Biochemist: The target is a bacterial ArsR family transcriptional regulator: MDADSLSRAFAALADPTRRDLLSRLTLGDATVGELAAPYDMSLQAVSKHLTVLESAGLVTRRRDAQRRPVHLDAEVLGELTDWIDRHRAAAEARYSRLDEVLQQLEDPVPSSTPRSTDSPEGPP

The starting binder is a nanobody, numbered sequentially along its chain: EVQLVESGGGVVQPGGSLRLSCVASRITSRLSLMAWYRQTPGNQRDWLATIIGFLPAYYADSVKGRFTVSRDNAKNTVYLQMNSLRPEDTALYYCRDILRDYWGQGTLVTVSS

Folding the sequences together gives this model.
């Protein structure tokens, strides 16, 4: 994924409505009408969101089909998640190494030892 | 080739809990686009939940609040925690790799008194 495509994908997913639309499309293709029903939004407003997702390559639309379904492009989404996962994994590895170093710098828990009963006797 | 193996199914009383596992073999890749489905005899597979990487998990209304998905990338495993189980949750449960459209063989959950 090139840098421009990555930037467009992140920009498209900055909006919570667009994130919810994408999640719904993981269930399968849907028309604009089907996607709009739960939002109390106009079809035009939902279509604008879908256009942003389409421009980012995250969905495609069959403009010549009778139903005009919207289809999730799982490959583009997968590339975005790969990028995020790689950066998260690198960060977690750094934090894990830091935790190991910090644990190595802490003293071990002292073992229990019986107390000696020998005490010096003081003069009255 | 990806193989998905579900496990953790069994017989449980209503109100009980089960945790299903889906192990992805041969792929060190992302468990970020995985879903759970279930199927009762004579019916199509019903979608239950989806993990979408960096997004909140998405749930069907019928299981929201009772089921929770999670993943452990170190073990190549996705989980479905099922609480407050009901007899209608009796089904064969499948995991799916959304990106590659691979399915497991399923694990049977039976909820009965």
């Amino acid at each position: 994924m090139d840098a421009d495509s990555l930037s467009r994908a992140f920009a498209a997913l900055a909006d919570p409505t667009r994130r919810d639309l994408l999640s719904r499309l993981t269930l399968g293709d849907a028309t604009v009408g089907e996607l709009a029903a739960p939002y109390d939004m106009s079809l035009q407003a939902v279509s604008k969101h879908l256009t942003v997702l389409e421009s980012a390559g995250l969905v495609t639309r069959r403009r010549d089909a009778q139903r005009r379904p919207v289809h999730l492009d799982a490959e583009v989404l997968g590339e975005l998640t790969d990028w995020i996962d790689r950066h998260r994994a690198a960060a977690e590895a750094r934090y894990s190494r830091l935790d190991e170093v910090l644990q190595q710098l802490e003293d071990p828990v002292p073992s229990s030892t019986p107390r000696s009963t020998d005490s010096p006797e003081g003069p009255p | 080739e990806v193989q998905l193996v579900e496990s953790g199914g069994g017989v449980v009383q209503p109100g009980g809990s089960l945790r299903l596992s889906c192990v992805a073999s041969r792929i060190t890749s992302r468990l970020s686009l995985m879903a759970w489905y279930r199927q009762t005899p004579g019916n199509q597979r019903d979608w239950l939940a989806t993990i979408i990487g960096f997004l909140p998990a998405y749930y069907a209304d019928s299981v929201k609040g009772r089921f929770t998905v999670s993943r452990d990338n170190a073990k190549n495993t996705v989980y479905l925690q099922m609480n407050s189980l009901r007899p209608e949750d009796t089904a064969l449960y499948y995991c799916r790799d959304i990106l590659r459209d691979y399915w497991g063989q399923g694990t049977l959950v039976t909820v009965s008194s």

Where does it sit?

Structural biologist: All structures and outcomes here are predictions, not measurements. The nanobody covers a helical surface, including target R19 to L27 and A74 to R88. Its CDR2 reaches both stretches, CDR1 and CDR3 meet the second, and framework R71 forms a salt bridge with target D85.

Biochemist: What does F54P do, in the binder's CDR2?

Structural biologist: F54 nestles against target L13, L80, T81 and I84. The candidate ranks worse than the start and has no reliable placement. In this pose, proline probably cannot fill the aromatic ring's hydrophobic site.

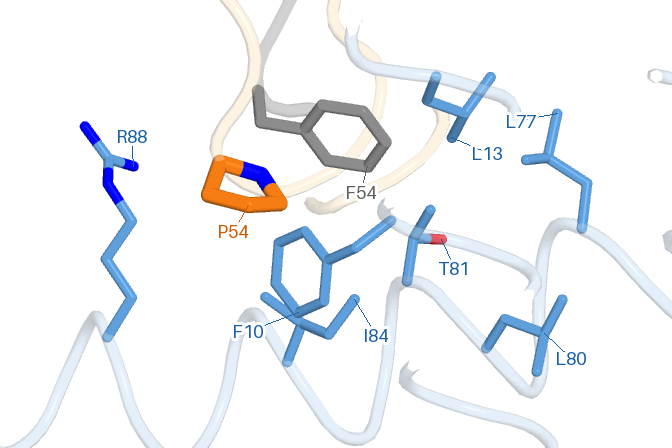
F54P near target L13, L80 and I84, with the old side chain gray, the new one orange and target residues blue. Each close-up shows one of several predicted models, with close polar atoms joined by dashes; the text follows the consensus of the predictions, so the two can differ.

Biochemist: And F54R with R96V?

Structural biologist: Besides that same ring, this replaces CDR3's R96, which grazes target T26. It is a poorer predicted binder, with an uncertain pose. A charge among hydrophobic residues may be costly, though either substitution could be responsible.

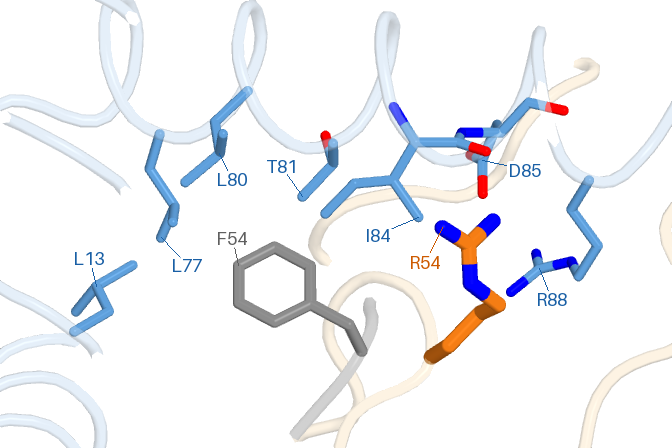
F54R near target L13, L80 and I84.

Biochemist: What about R30S with Y58N?

Structural biologist: CDR1's R30 hydrogen-bonds to the backbone of target G78, and CDR2's Y58 rests on target S23 and R24. The pair ranks better and becomes the current lead. S30 only brushes target D85, while N58 touches D20 and hydrogen-bonds to S23 and the R19 backbone. The nanobody shifts, bringing its framework Y37 against target T26 and L27. Smaller side chains may permit this reseating, but their contributions cannot be separated.

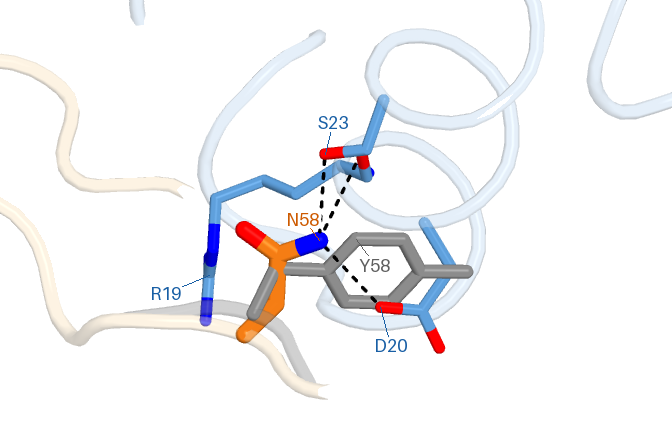
Y58N beside target R19, D20 and S23.

Biochemist: On that background, S32T with Y59Q?

Structural biologist: Binder S32 hydrogen-bonds to target T81 and D85, while Y59 hardly reaches D20. The candidate ranks far worse, and its position is unresolved. Threonine's extra methyl might crowd a close polar contact, although Y59Q could contribute.

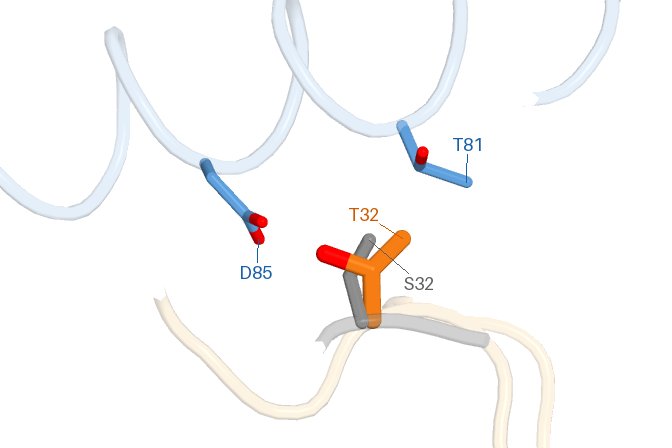
S32T beside target T81 and D85.

Biochemist: Suppose S32G comes with N58T.

Structural biologist: Both replace hydrogen-bonding residues, S32 facing target T81 and D85, and N58 facing R19 and S23. The modelled interaction gets weaker. G32 and T58 merely skim the target, so the missing bonds plausibly explain it, without showing which substitution matters more.

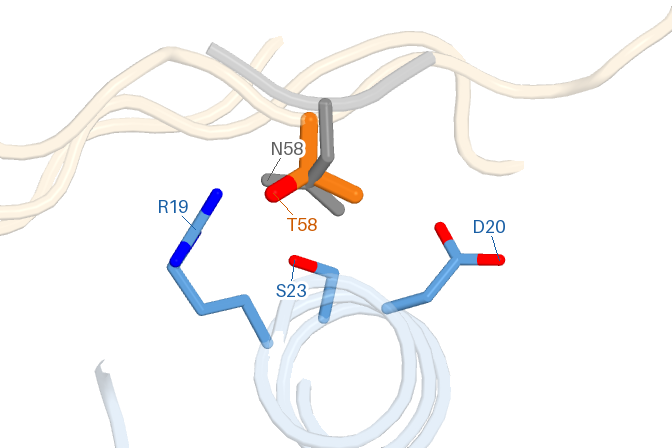
N58T beside target R19, D20 and S23.

Biochemist: How does L55M fare alone?

Structural biologist: Binder L55 lies against target L13. The calculation disfavors methionine, which leans on target R19 instead, while binder Y37 and T50 lose hydrogen bonds. Branched leucine may hold CDR2 in place better.

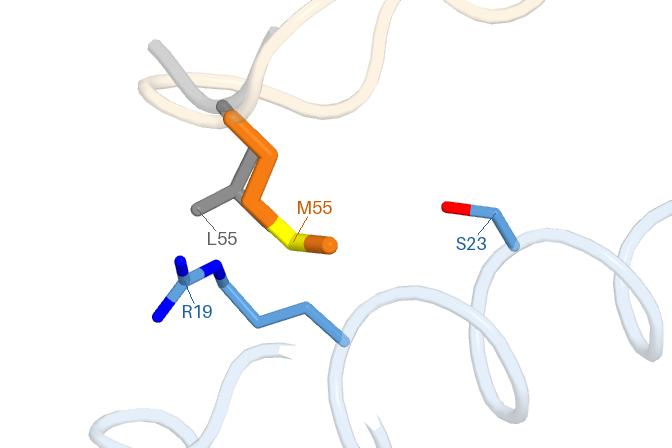
L55M near target R19 and S23.

Biochemist: What if N58Q accompanies R96K?

Structural biologist: N58 bonds to target R19 and S23, and R96 now bonds to the backbone of T26. These conservative substitutions rank worse. Q58 touches S23 without bonding, and K96 finds no stable partner. Reach and geometry seem to matter beyond polarity or charge.

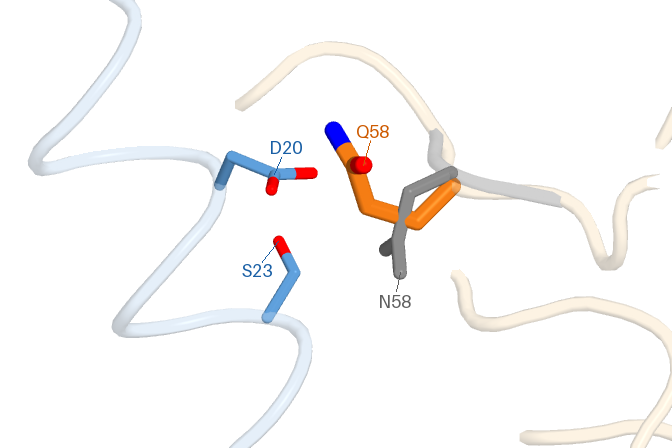
N58Q beside target D20 and S23.

Biochemist: Does I52V register?

Structural biologist: Binder I52 makes only glancing contact with target R19, L77 and T81. Valine gives a much poorer predicted binder with no dependable pose. Such light contacts don't explain so large an effect.

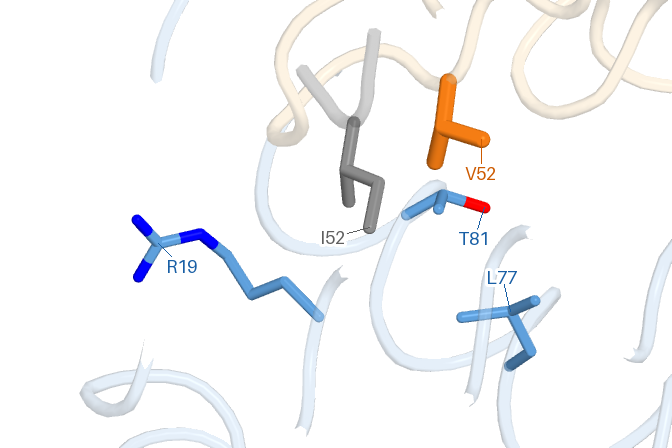
I52V near target R19, L77 and T81.

Biochemist: And L33M, in CDR1?

Structural biologist: L33 sits against target L77. The modelled interaction gets far weaker, and the docking becomes uncertain. Methionine is also hydrophobic, so leucine's compact, branched shape is probably what suits this spot.

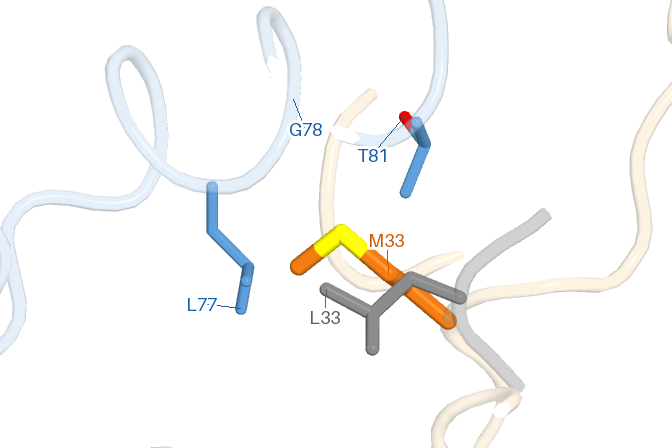
L33M near target L77, G78 and T81.

Biochemist: What happens with R96Y?

Structural biologist: It replaces the arginine bonded to target T26's backbone. The calculation strongly disfavors it and offers no trustworthy arrangement. A rigid ring presumably cannot mimic arginine's long reach to a carbonyl.

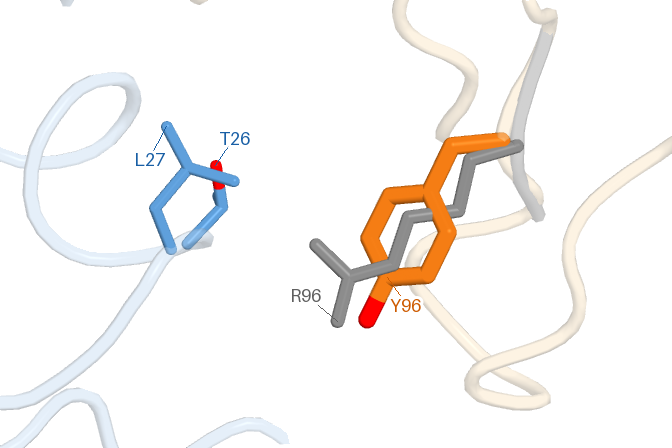
R96Y near target T26 and L27.

Biochemist: How about S30F?

Structural biologist: Binder S30 just brushes target D85. The candidate ranks about the same, so serine stays. Phenylalanine lies against target D85 and R88, but covering charged surface residues apparently brings no net benefit.

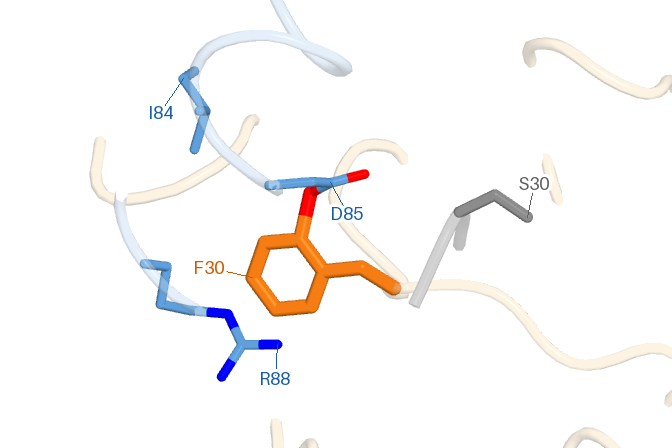
S30F near target I84, D85 and R88.

Biochemist: Take N58K with I98L.

Structural biologist: N58 has its bonds to target R19 and S23, and CDR3's I98 rests on T26. This is a far poorer predicted binder, without a convincing pose. Lysine near target R19 may be repelled, but the altered branching at 98 could also matter.

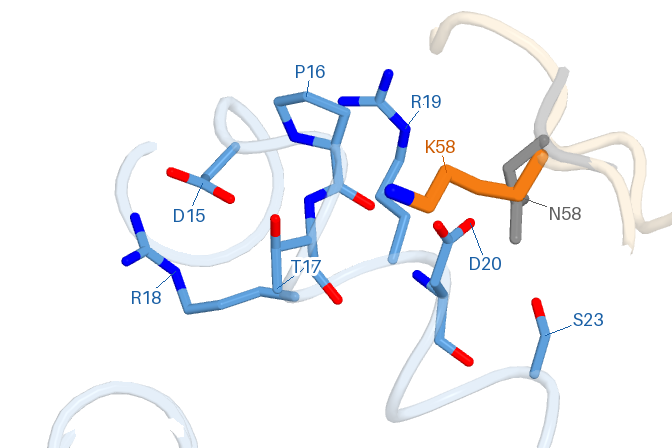
N58K near target R19, D20 and S23.

Biochemist: What do T50Q and I52Q do together?

Structural biologist: Binder T50 hydrogen-bonds to target S23, and I52 lightly touches R19, L77 and T81. The pair ranks worse. Both glutamines bond to target T26, and Q52 also to S23, but the nanobody shifts, pulling its L33 off L77 and its Y37 off T26 and L27. The new bonds seem not to repay those losses.

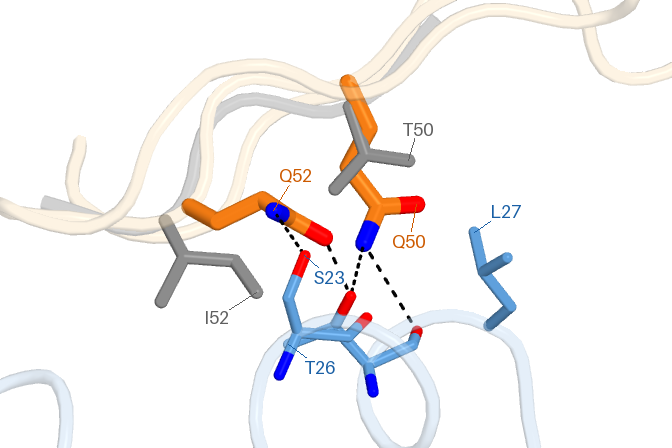
I52Q and T50Q beside target S23, T26 and L27.

Biochemist: And L99K, in CDR3?

Structural biologist: L99 contacts target A74 and G78. Lysine is a much better predicted binder, and this becomes the current lead. K99 still touches G78 and adds a salt bridge to target D82, while binder S32 gains a bond to D82's backbone. A positive charge likely suits this acidic stretch of helix.

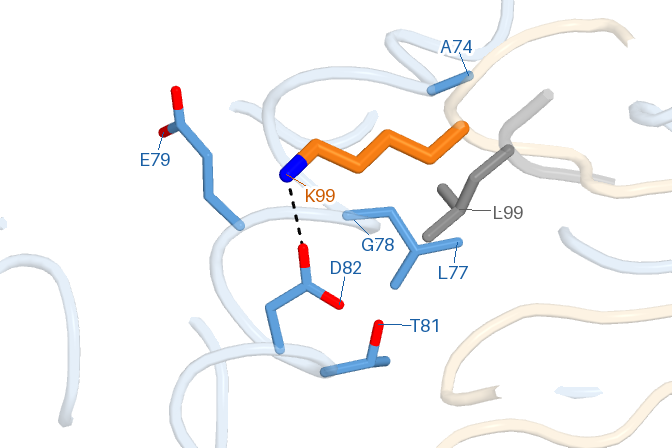
L99K near target G78, E79 and D82.

Biochemist: With K99 kept, what about N58R and I98A?

Structural biologist: N58 now simply rests on target R19, and I98 on T26. The modelled interaction gets much weaker. R58 lands beside target R24, A98 loses steady contact, and the shifted pose breaks binder S32's bonds to T81 and D82. Charge repulsion and lost packing may both contribute.

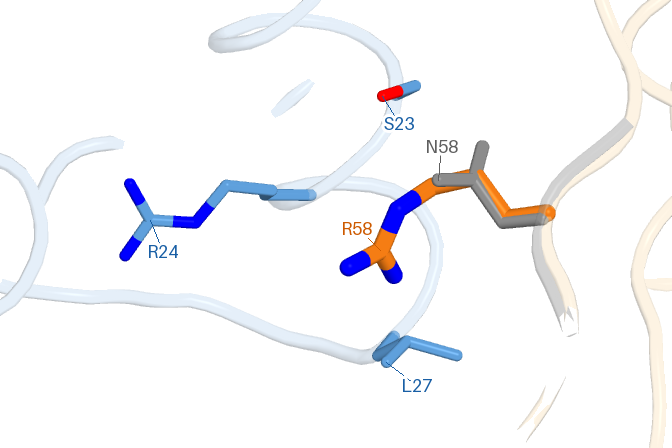
N58R near target S23, R24 and L27.

Biochemist: What about I52Q with F54E?

Structural biologist: Here I52 leans on target R19, and F54 on I84 and R88. The candidate ranks far worse and cannot be placed with confidence. Glutamate might pair with R88, but it would also approach acidic D85, and both substitutions give up nonpolar surface.

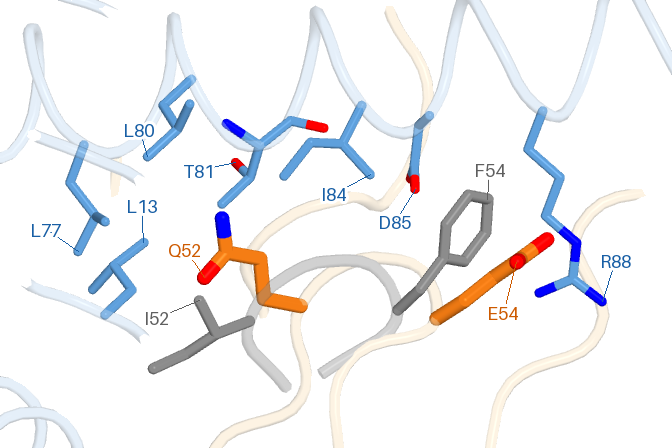
I52Q and F54E near target L13, I84, D85 and R88.

Biochemist: And S32Y with L33G?

Structural biologist: Binder S32 bonds to target T81 and D82, while L33 covers L77 and T81. The pair is heavily disfavored by the calculation, with no settled pose. Tyrosine probably crowds the helix, and glycine leaves no side chain to meet L77.

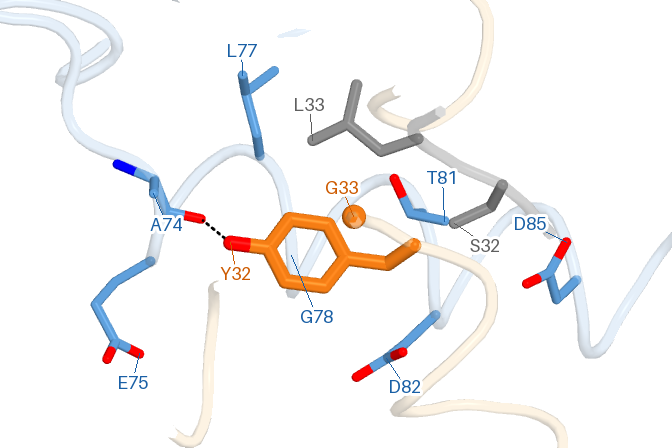
S32Y and L33G near target L77, T81 and D82.

Biochemist: What does F54P do alongside N58T?

Structural biologist: F54 contacts target I84 and R88, and N58 contacts R19. The calculation favors the pair, making it the current lead. P54 keeps both contacts, while T58 stays on R19 and adds a hydrogen bond to target S23. Each substitution appeared in a poorer candidate earlier, so context seems important. F54 had since left its site by target L13 and L80, perhaps making the large ring dispensable. Neither substitution can be credited alone.

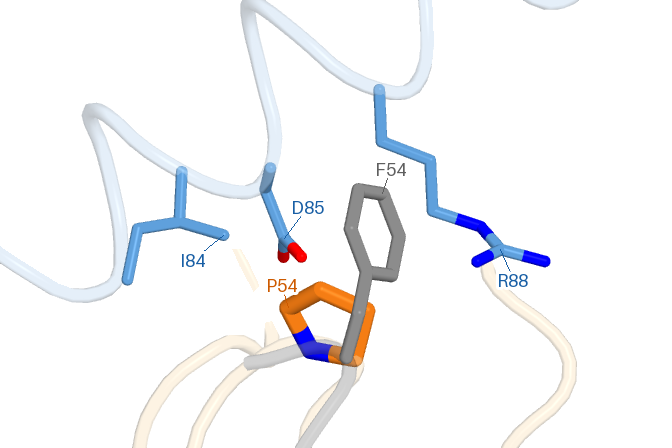
F54P beside target I84, D85 and R88.

Biochemist: From there, I52P with P56M?

Structural biologist: Binder I52 rests on target R19, which P56 scarcely touches. The candidate ranks far worse, its pose undetermined. Adding one proline and removing another may reshape CDR2.

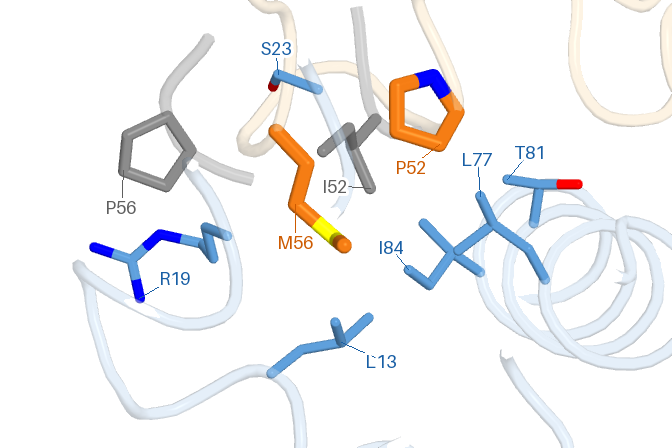
I52P and P56M near target R19, S23 and L77.

Biochemist: Which design comes out best overall?

Structural biologist: The one carrying R30S, F54P, Y58T and L99K relative to the start. It is a far better predicted binder, with a confidently modelled interface: EVQLVESGGGVVQPGGSLRLSCVASRITSSLSLMAWYRQTPGNQRDWLATIIGPLPATYADSVKGRFTVSRDNAKNTVYLQMNSLRPEDTALYYCRDIKRDYWGQGTLVTVSS

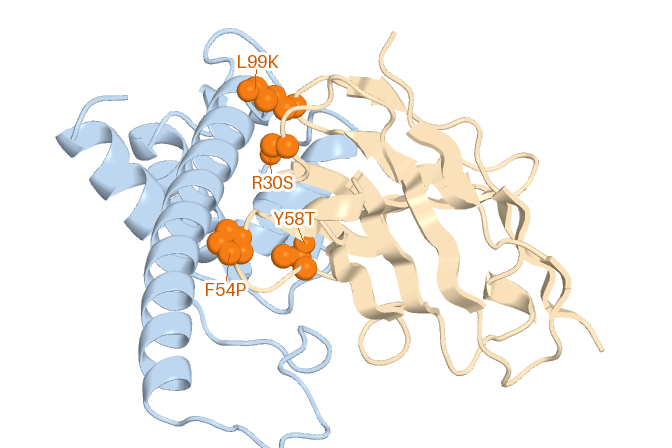
The final complex, with the target pale blue, the binder pale orange and side chains differing from the start as orange spheres.

Biochemist: So what does this target want?

Structural biologist: Along its acidic helix, the predictions favor lysine at binder position 99, pairing with target E79 and D82, and R71 opposite D85. They also favor a small hydroxyl at 32, bonding to T81 and D82. Position 30 accepts serine or phenylalanine.

The nonpolar contacts call for particular shapes: binder L33 on target L77, L55 on L13 and R19, I52 on R19, and I98 on T26. Proline at 54 suits target I84 and R88 in the later pose, together with T58. Small polar side chains at 50 and 58 bond to target S23, while binder Y37 and R96 hold T26.

The calculations argue against even conservative swaps at 33, 52 and 55, and against losing R96. Less directly, since these come from paired substitutions, they discourage replacing S32, putting a charge at 54, or placing a positive residue at 58 near the target's arginines.